Designing a minibinder against a DUF6504 domain-containing protein

An arginine stands out at this site, meeting the starting binder through both its backbone and its charged side chain. It sits on a strand of the target, a DUF6504 domain-containing protein from unclassified Anaerolineae.

Target sequence, possibly one domain of the protein: MTSVEYRELVTVVPLTCGKLPLEFTWRGRRHRVRSVESFHTETKSHRNGVIQRRFFRLRTASGMRCLLSQEVERETWHLEKVLINQGGVR

Starting minibinder, 92 residues: SKRIVFATVRNKKKKTDVTVTASVVLYGKKKPVVKKKVTIKAGKTKVIKVDASNASALLVTGQEKGKKPFLVGAYLFEPNDPPIERINALIQ

Backbone model:
């Protein structure tokens, strides 16, 4: 498996609970989330406070697999990378 | 719209049972509604039938005794999706 790293800011429409991405816009295009396949949180402590990031490995309706991150305190989202798949499975 | 989801949930943990909660987010609503709650013993798999009629999403969470709940998976539906869906979820 290969991936392409982008680490680009995206805007996200969250699900009602505010914790899950429903849709994101990347480079002016809307991508609808089909499934969230895994989730994890990283927490780092610094003298200036705590940085918490949530990572969502997801699949879009168009079949793109990618890793989205949310920096919780700043409520900012990034598309970290896109995973390259040779022949998609549902 | 009518929708039934069959979720196959596999607990790969060797010694830990996990209580799985399947919840749906109904169209026009913000709060999830719990539909099923089942304990899956270590190493076992269960198929959970979930009524996801009029739902925009299915949320599957797990919880080990004495620990905080965690997300197993989330599945988003479109109005034109099939009325019967099959999904797989894995607990590691």
């Amino acid at each position: 498996m290969t991936s392409v790293e982008y680490r680009e800011l995206v805007t996200v429409v969250p699900l009602t609970c505010g914790k899950l991405p429903l849709e994101f816009t990347w480079r002016g295009r809307r991508h609808r989330v089909r499934s969230v396949e895994s989730f994890h949180t990283e927490t780092k402590s610094h003298r200036n406070g705590v940085i918490q990031r949530r990572f969502f490995r997801l699949r879009t309706a168009s079949g793109m697999r990618c890793l989205l991150s949310q920096e919780v305190e700043r409520e900012t989202w990034h598309l970290e990378k896109v995973l390259i798949n040779q022949g998609g499975v549902r | 719209s009518k929708r039934i989801v069959f979720a196959t949930v596999r607990n790969k943990k060797k010694k830990t049972d996990v209580t799985v909660t399947a919840s749906v987010v109904l169209y026009g609503k913000k709060k999830p509604v719990v539909k099923k709650k089942v304990t899956i013993k270590a190493g076992k798999t269960k198929v959970i039938k979930v009524d996801a009629s009029n739902a925009s999403a299915l949320l599957v969470t797990g919880q080990e005794k004495g620990k905080k709940p965690f997300l197993v998976g989330a599945y988003l539906f479109e109005p034109n999706d099939p009325p019967i869906e099959r999904i797989n979820a894995l607990i590691q």

That arginine is target R34, which forms salt bridges with binder D81 and E85. The binder's sixth strand runs alongside it, with binder A74 and L76 making backbone hydrogen bonds to target V36 and R34, respectively. All structures and outcomes here are predicted, not measured. Each step mutates the incumbent, the best design so far, and is judged against it.

Step 1. Problem: What does L76F do on the binder's sixth strand? Solution: Predicted affinity increases, and this variant becomes the incumbent. Leucine rests against target L22 and V33. Phenylalanine keeps those contacts and the hydrogen bonds to R34, and adds packing with L20 and R34, while binder P32 meets target C17. The larger ring probably fills this hydrophobic patch better.

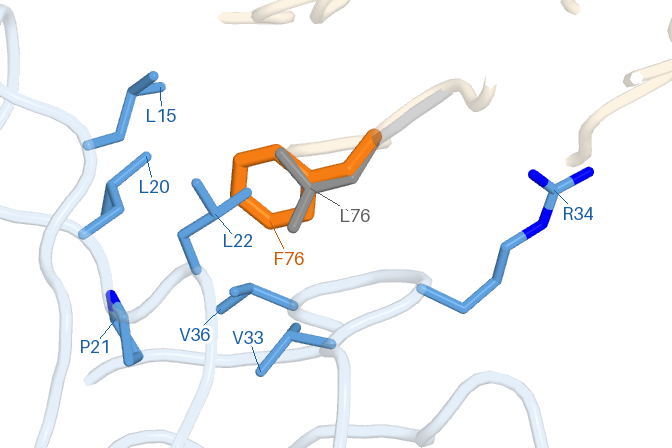
L76F, with the old side chain gray, the new one orange, and target residues including L20, L22, V33 and R34 blue. The close-ups each come from a single predicted structure, whose polar contacts are dashed; the text goes by what most predictions agree on, which may be fewer bonds.

Step 2. Problem: How does K30L/E78S/D81N, all in loops, fare? Solution: It is predicted to be harmful. L30 settles against target T16, but S78 gives up a salt bridge to target R32, and N81 replaces one to R34 with a hydrogen bond. The lost charge pairs may be the cost, though no mutation is isolated.

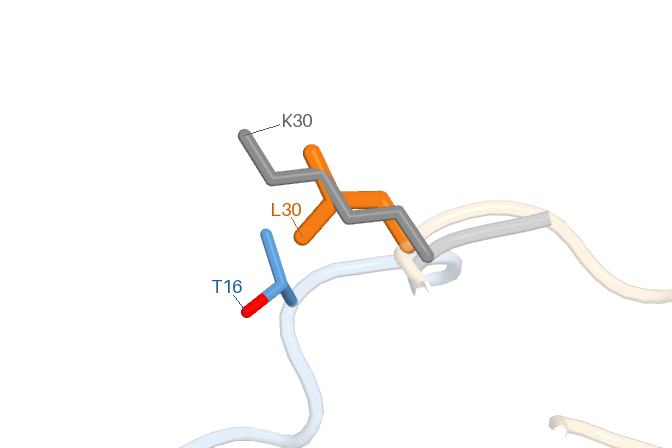
K30L beside target T16.

Step 3. Problem: What follows from F76Q/E78W? Solution: Predicted affinity decreases. Q76 hydrogen-bonds to the backbone of target L22 and V33 but loses much of the ring's packing. W78 spreads over target R32, V33, R34 and A61 without the salt bridge, and binder E85 loses its bridge to R34. A polar amide plausibly suits the hydrophobic patch poorly, but either mutation could be responsible.

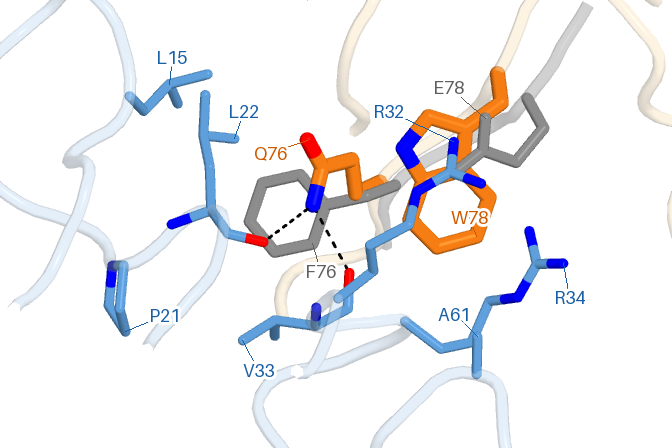
F76Q/E78W near target L22, R32, V33, R34 and A61.

Step 4. Problem: What is the effect of Y75Q, on the sixth strand? Solution: It is predicted to be harmless but brings no gain, so the incumbent stays. Tyrosine lies against target S35, whereas glutamine only grazes R34 and S35. Either the ring matters little, or a new backbone hydrogen bond between binder L90 and target E37 helps compensate.

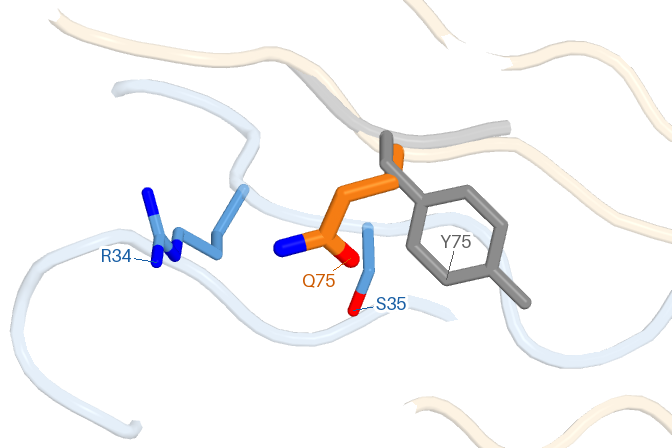
Y75Q beside target R34 and S35.

Step 5. Problem: How does K30D/S56K compare? Solution: The pair is predicted to be helpful and is carried forward. Loop position 30 reverses its charge while staying at the fringe, near target C17. On the fifth strand, K56 reaches target L15, where serine had no lasting contact. Lysine's long hydrocarbon stem can lie against leucine, but this step cannot divide the credit.

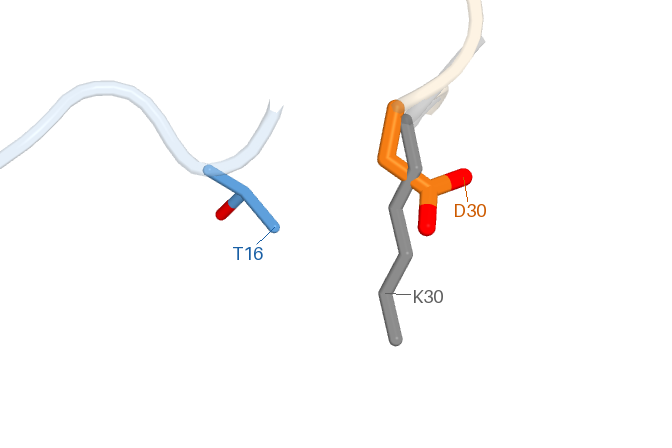
K30D beside target T16.

Step 6. Problem: What does Q63E do on the fifth strand? Solution: Predicted affinity is about the same, and the mutation is not kept. Neither side chain holds a contact with the target, which probably explains the indifference to charge.

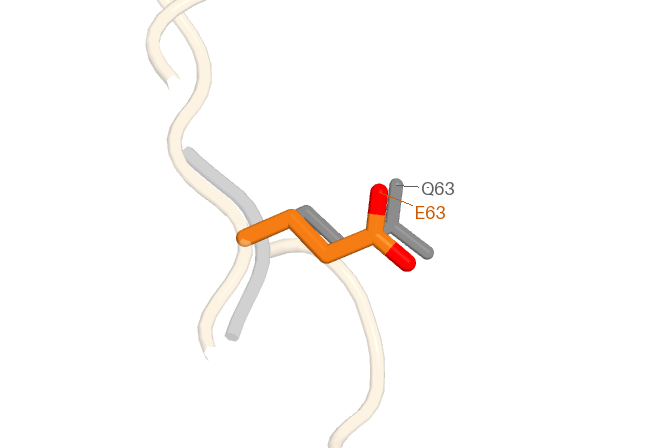
Q63E, with no target residue near enough to draw.

Step 7. Problem: What happens with D30W? Solution: Predicted affinity decreases. Aspartate only brushes target C17, while tryptophan leans on T16, so the contacts alone do not explain the loss. A large hydrophobic ring may be a poor replacement for a charge on this peripheral loop.

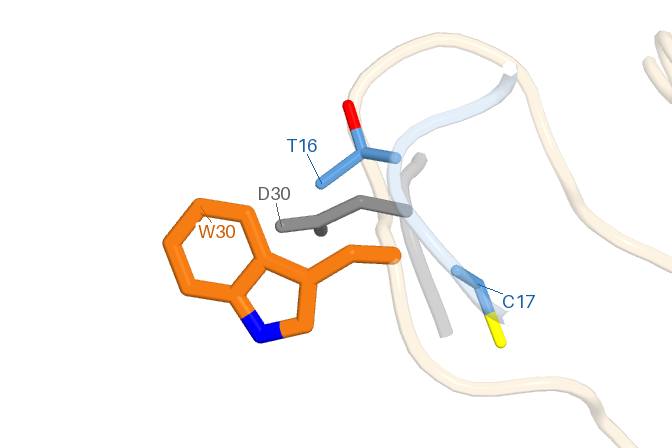
D30W beside target T16 and C17.

Step 8. Problem: How does D30R/Y75D/D81T fare? Solution: It is predicted to be very harmful, and the binder can no longer be placed reliably. The mutations reverse the charge at 30, put an acid where tyrosine met target S35, and remove a salt-bridge partner of target R34. Any of these could contribute.

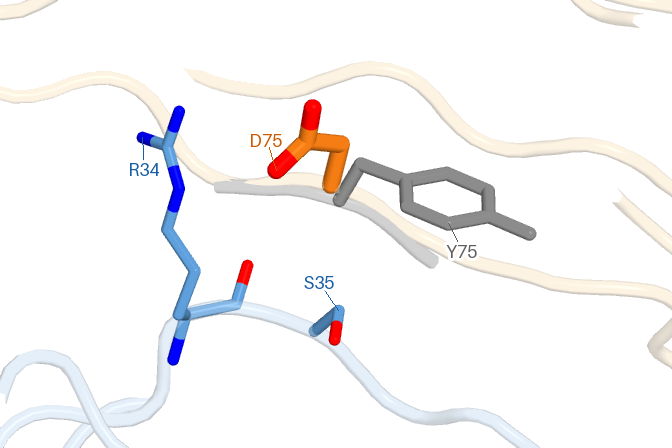
Y75D near target R34 and S35, with the variant laid onto the earlier design's pose.

Step 9. Problem: What does L71A/G73A/Y75F do to the sixth strand? Solution: Predicted affinity decreases sharply. A71 still touches target F39, F75 still meets S35, and A73 skims V36 and F39, so the contacts reveal little. Alanine may cover F39 less well than leucine, or the added methyl at 73 may crowd the strand.

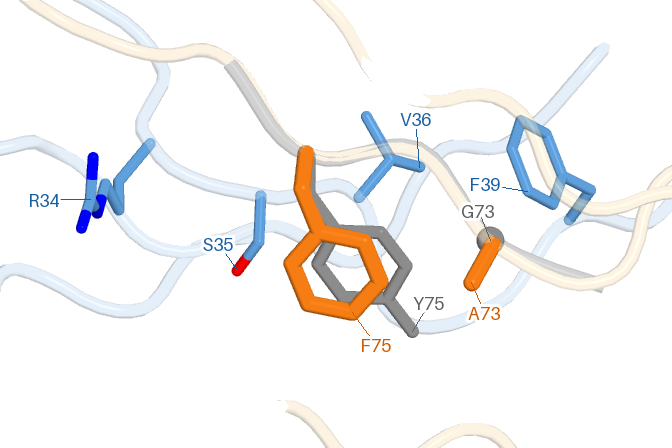
G73A/Y75F near target R34, S35, V36 and F39.

Step 10. Problem: What comes of L71Q/Y75M? Solution: The pair is predicted to be harmful. Q71 keeps target F39 and adds L20, while M75 keeps S35 and adds R34. Wider contact need not be better contact: glutamine may be too polar for these hydrophobic neighbours, although M75 cannot be excluded.

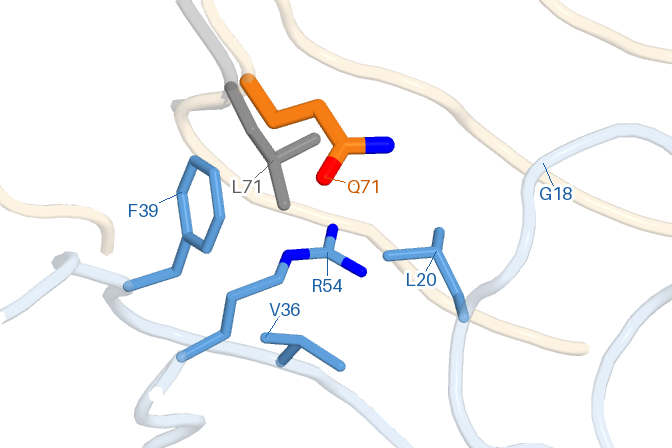
L71Q among target residues including L20, V36 and F39.

Step 11. Problem: How does K65P/F76M/N80D compare? Solution: Predicted affinity holds roughly level, and the incumbent stays. Loop positions 65 and 80 have no stable target contact before or after. M76 loses the ring's contacts in this incumbent with target L15 and V36, but retains L22, V33, R34 and the backbone hydrogen bonds. A flexible hydrophobic side chain therefore seems able to stand in for the ring.

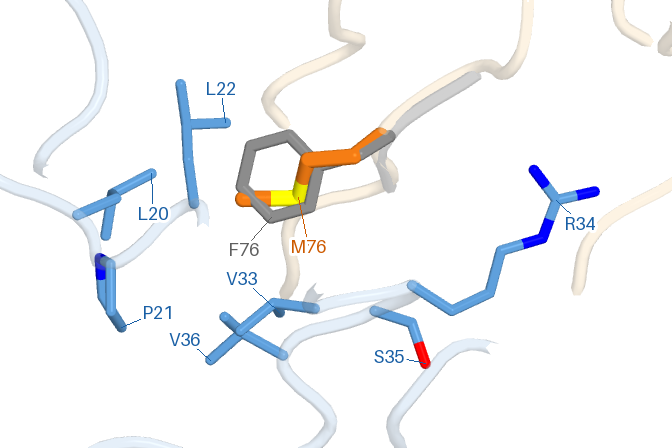
F76M near target L20, L22, V33, R34 and V36.

Step 12. Problem: What is the effect of V72T/A74Y/D81E? Solution: Predicted affinity decreases greatly, and no dependable arrangement of the complex emerges. Binder A74 had both packed against target V36 and paired with its backbone, so tyrosine might force the strands apart. That remains a guess, since the peripheral V72 and the salt-bridging D81 change too.

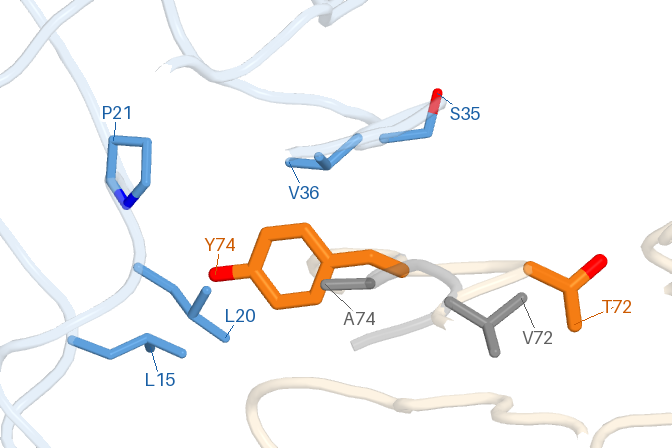
V72T/A74Y with target L15, L20, P21, S35 and V36.

Step 13. Problem: What follows from F70K/Y75H/E78L? Solution: Predicted affinity increases, and all three mutations enter the incumbent. Position 70 stays off the target, while H75 shifts from target S35 to R34. L78 gives up the salt bridge to target R32 and nestles against R32, R34 and A61, and binder F77 gains a backbone hydrogen bond to R32. Arginine stems offer a nonpolar surface that may suit leucine, though the gain belongs to the trio.

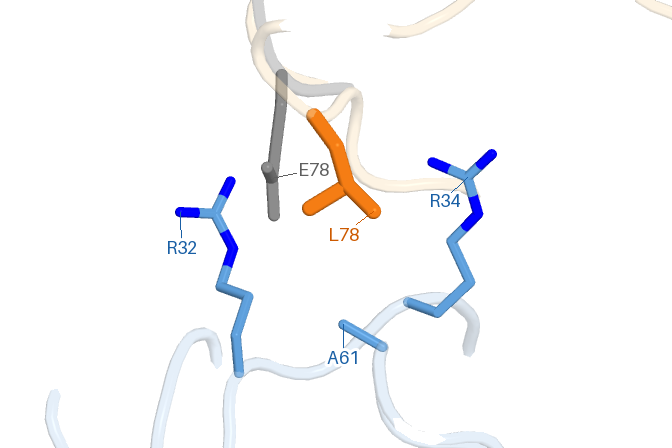
E78L beside target R32, R34 and A61.

Step 14. Problem: How does V72L/F77D/E85D fare? Solution: It is predicted to be severely harmful. Position 72 remains marginal, near target E37 and S38. D77 loses the hydrogen bond to target R32, the shorter D85 loses the salt bridge to R34, and binder H75 comes away from R34. A looser hold on both arginines is a plausible cause.

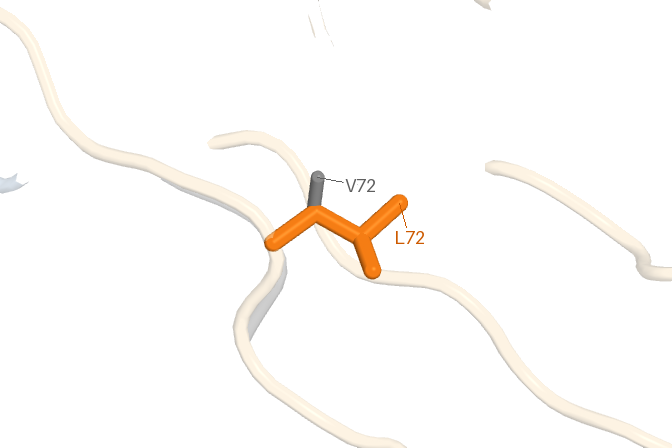
V72L, with no target residue close enough to show.

Step 15. Problem: What happens with L71N/F77V? Solution: Predicted affinity decreases steeply. N71 still meets target F39, but with a polar amide. V77 loses the backbone hydrogen bond to target R32, and binder V25 and P32 leave target C17. Poorer hydrophobic packing and a shifted loop could both contribute.

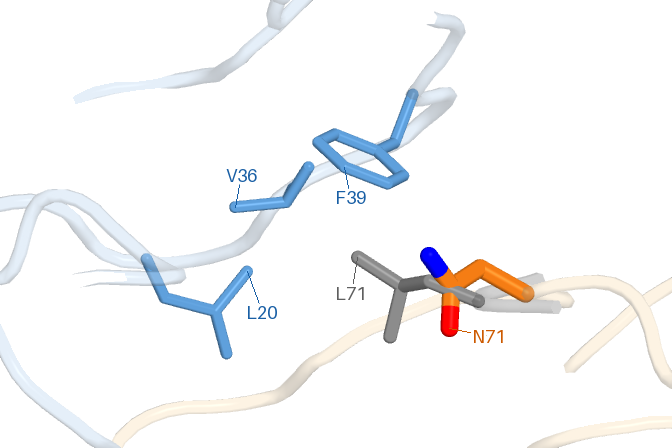
L71N near target L20, V36 and F39.

Step 16. Problem: What does F77Y do in the loop after the sixth strand? Solution: It is predicted to be harmful. Y77 lies against target R34 and drops the hydrogen bond to R32. Binder H75 and L78 both lose R34, with H75 moving to target S35. One added hydroxyl apparently rearranges the neighbouring contacts for the worse.

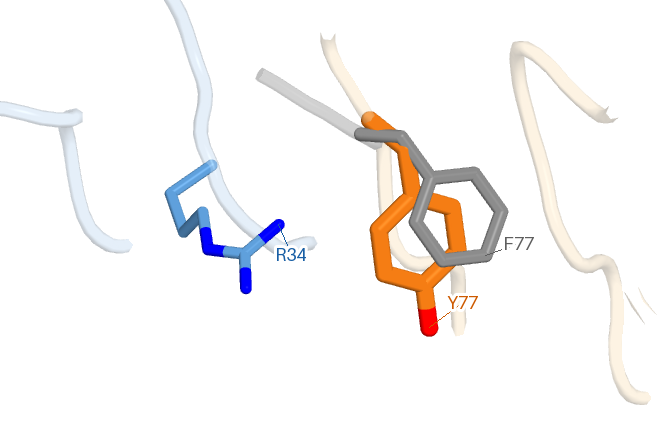
F77Y beside target R34.

Step 17. Problem: How does D30E/L71D compare? Solution: Predicted affinity decreases by a large margin. E30 keeps its charge and only grazes target T16. D71 remains against target F39, where shielding a carboxylate from water should be costly, making it the likelier cause.

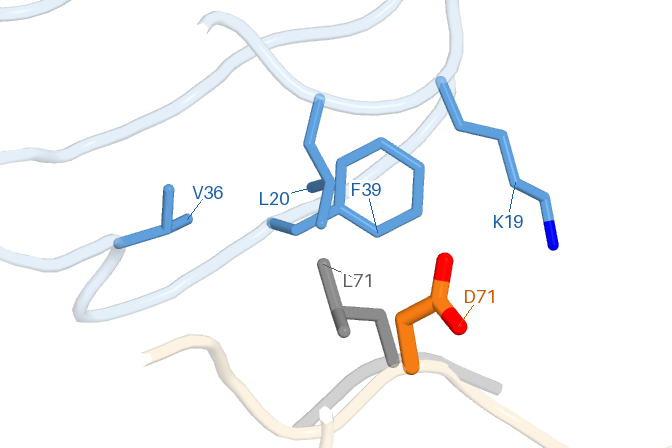
L71D near target K19, L20, V36 and F39.

Step 18. Problem: What comes of the reversion K56S? Solution: It is predicted to be harmless, with no gain, so K56 stays. Serine loses target L15, and binder V25 and P32 lose target C17, but binder D30 now hydrogen-bonds to the backbone of target T16 and C17. Lysine thus appears dispensable here, perhaps because D30 compensates.

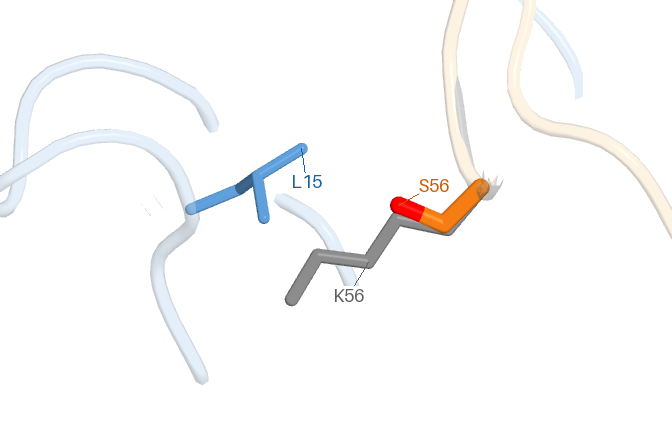
K56S beside target L15.

Step 19. Problem: What is the effect of D30E/K56T? Solution: Predicted affinity is essentially unchanged, and the incumbent stands. E30 skims target T16 and C17, and T56 keeps the contact with L15. Binder V25 and P32 lose target C17, while binder L59 gains target L20. Tolerance of E30 here points further toward L71D as the trouble in step 17.

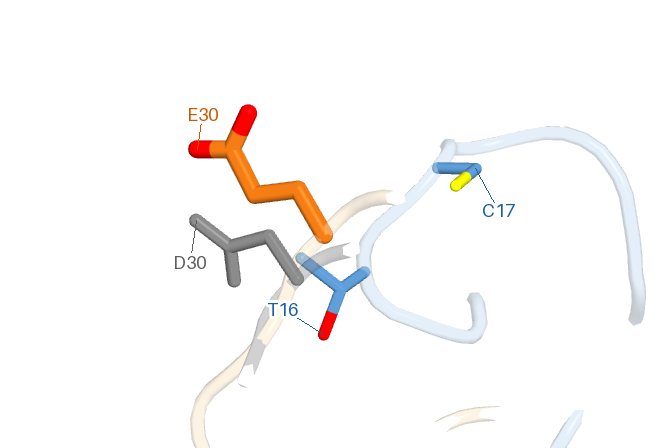
D30E beside target T16 and C17.

The best design is the incumbent from step 13, carrying K30D/S56K/F70K/Y75H/L76F/E78L. Its predicted affinity is far above that of the start, and its interface is modelled with confidence.

Final sequence: SKRIVFATVRNKKKKTDVTVTASVVLYGKDKPVVKKKVTIKAGKTKVIKVDASNAKALLVTGQEKGKKPKLVGAHFFLPNDPPIERINALIQ

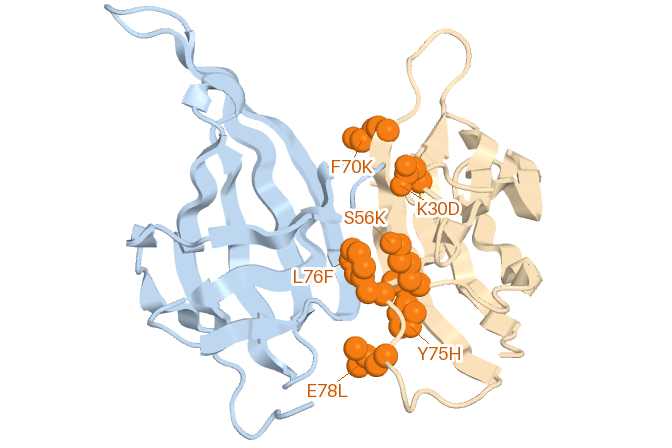
The whole final complex, with the target pale blue, the binder pale orange, and side chains that differ from the start as orange spheres.

The predictions favor a binder strand that pairs with the backbone of target R34 and V36 and presents hydrophobic side chains. Binder position 76 prefers phenylalanine against target L20, L22 and V33, with methionine apparently acceptable. Position 71 does best as leucine against target F39, since every variant with a smaller or polar residue there fares worse, though always alongside other mutations. On thinner evidence, position 74 should stay small against target V36.

Around target R32 and R34, the favored combination is binder H75, F77 and L78, with D81 and E85 supplying salt bridges to R34. At the edges, binder position 30 does well with an acid, while 56 and 63 tolerate the substitutions tried. The predictions argue against tryptophan at 30 and tyrosine at 77 and, less directly, against polar residues at 71 or 76, bulk at 74, other replacements of F77, and disturbing the acids that hold target R34.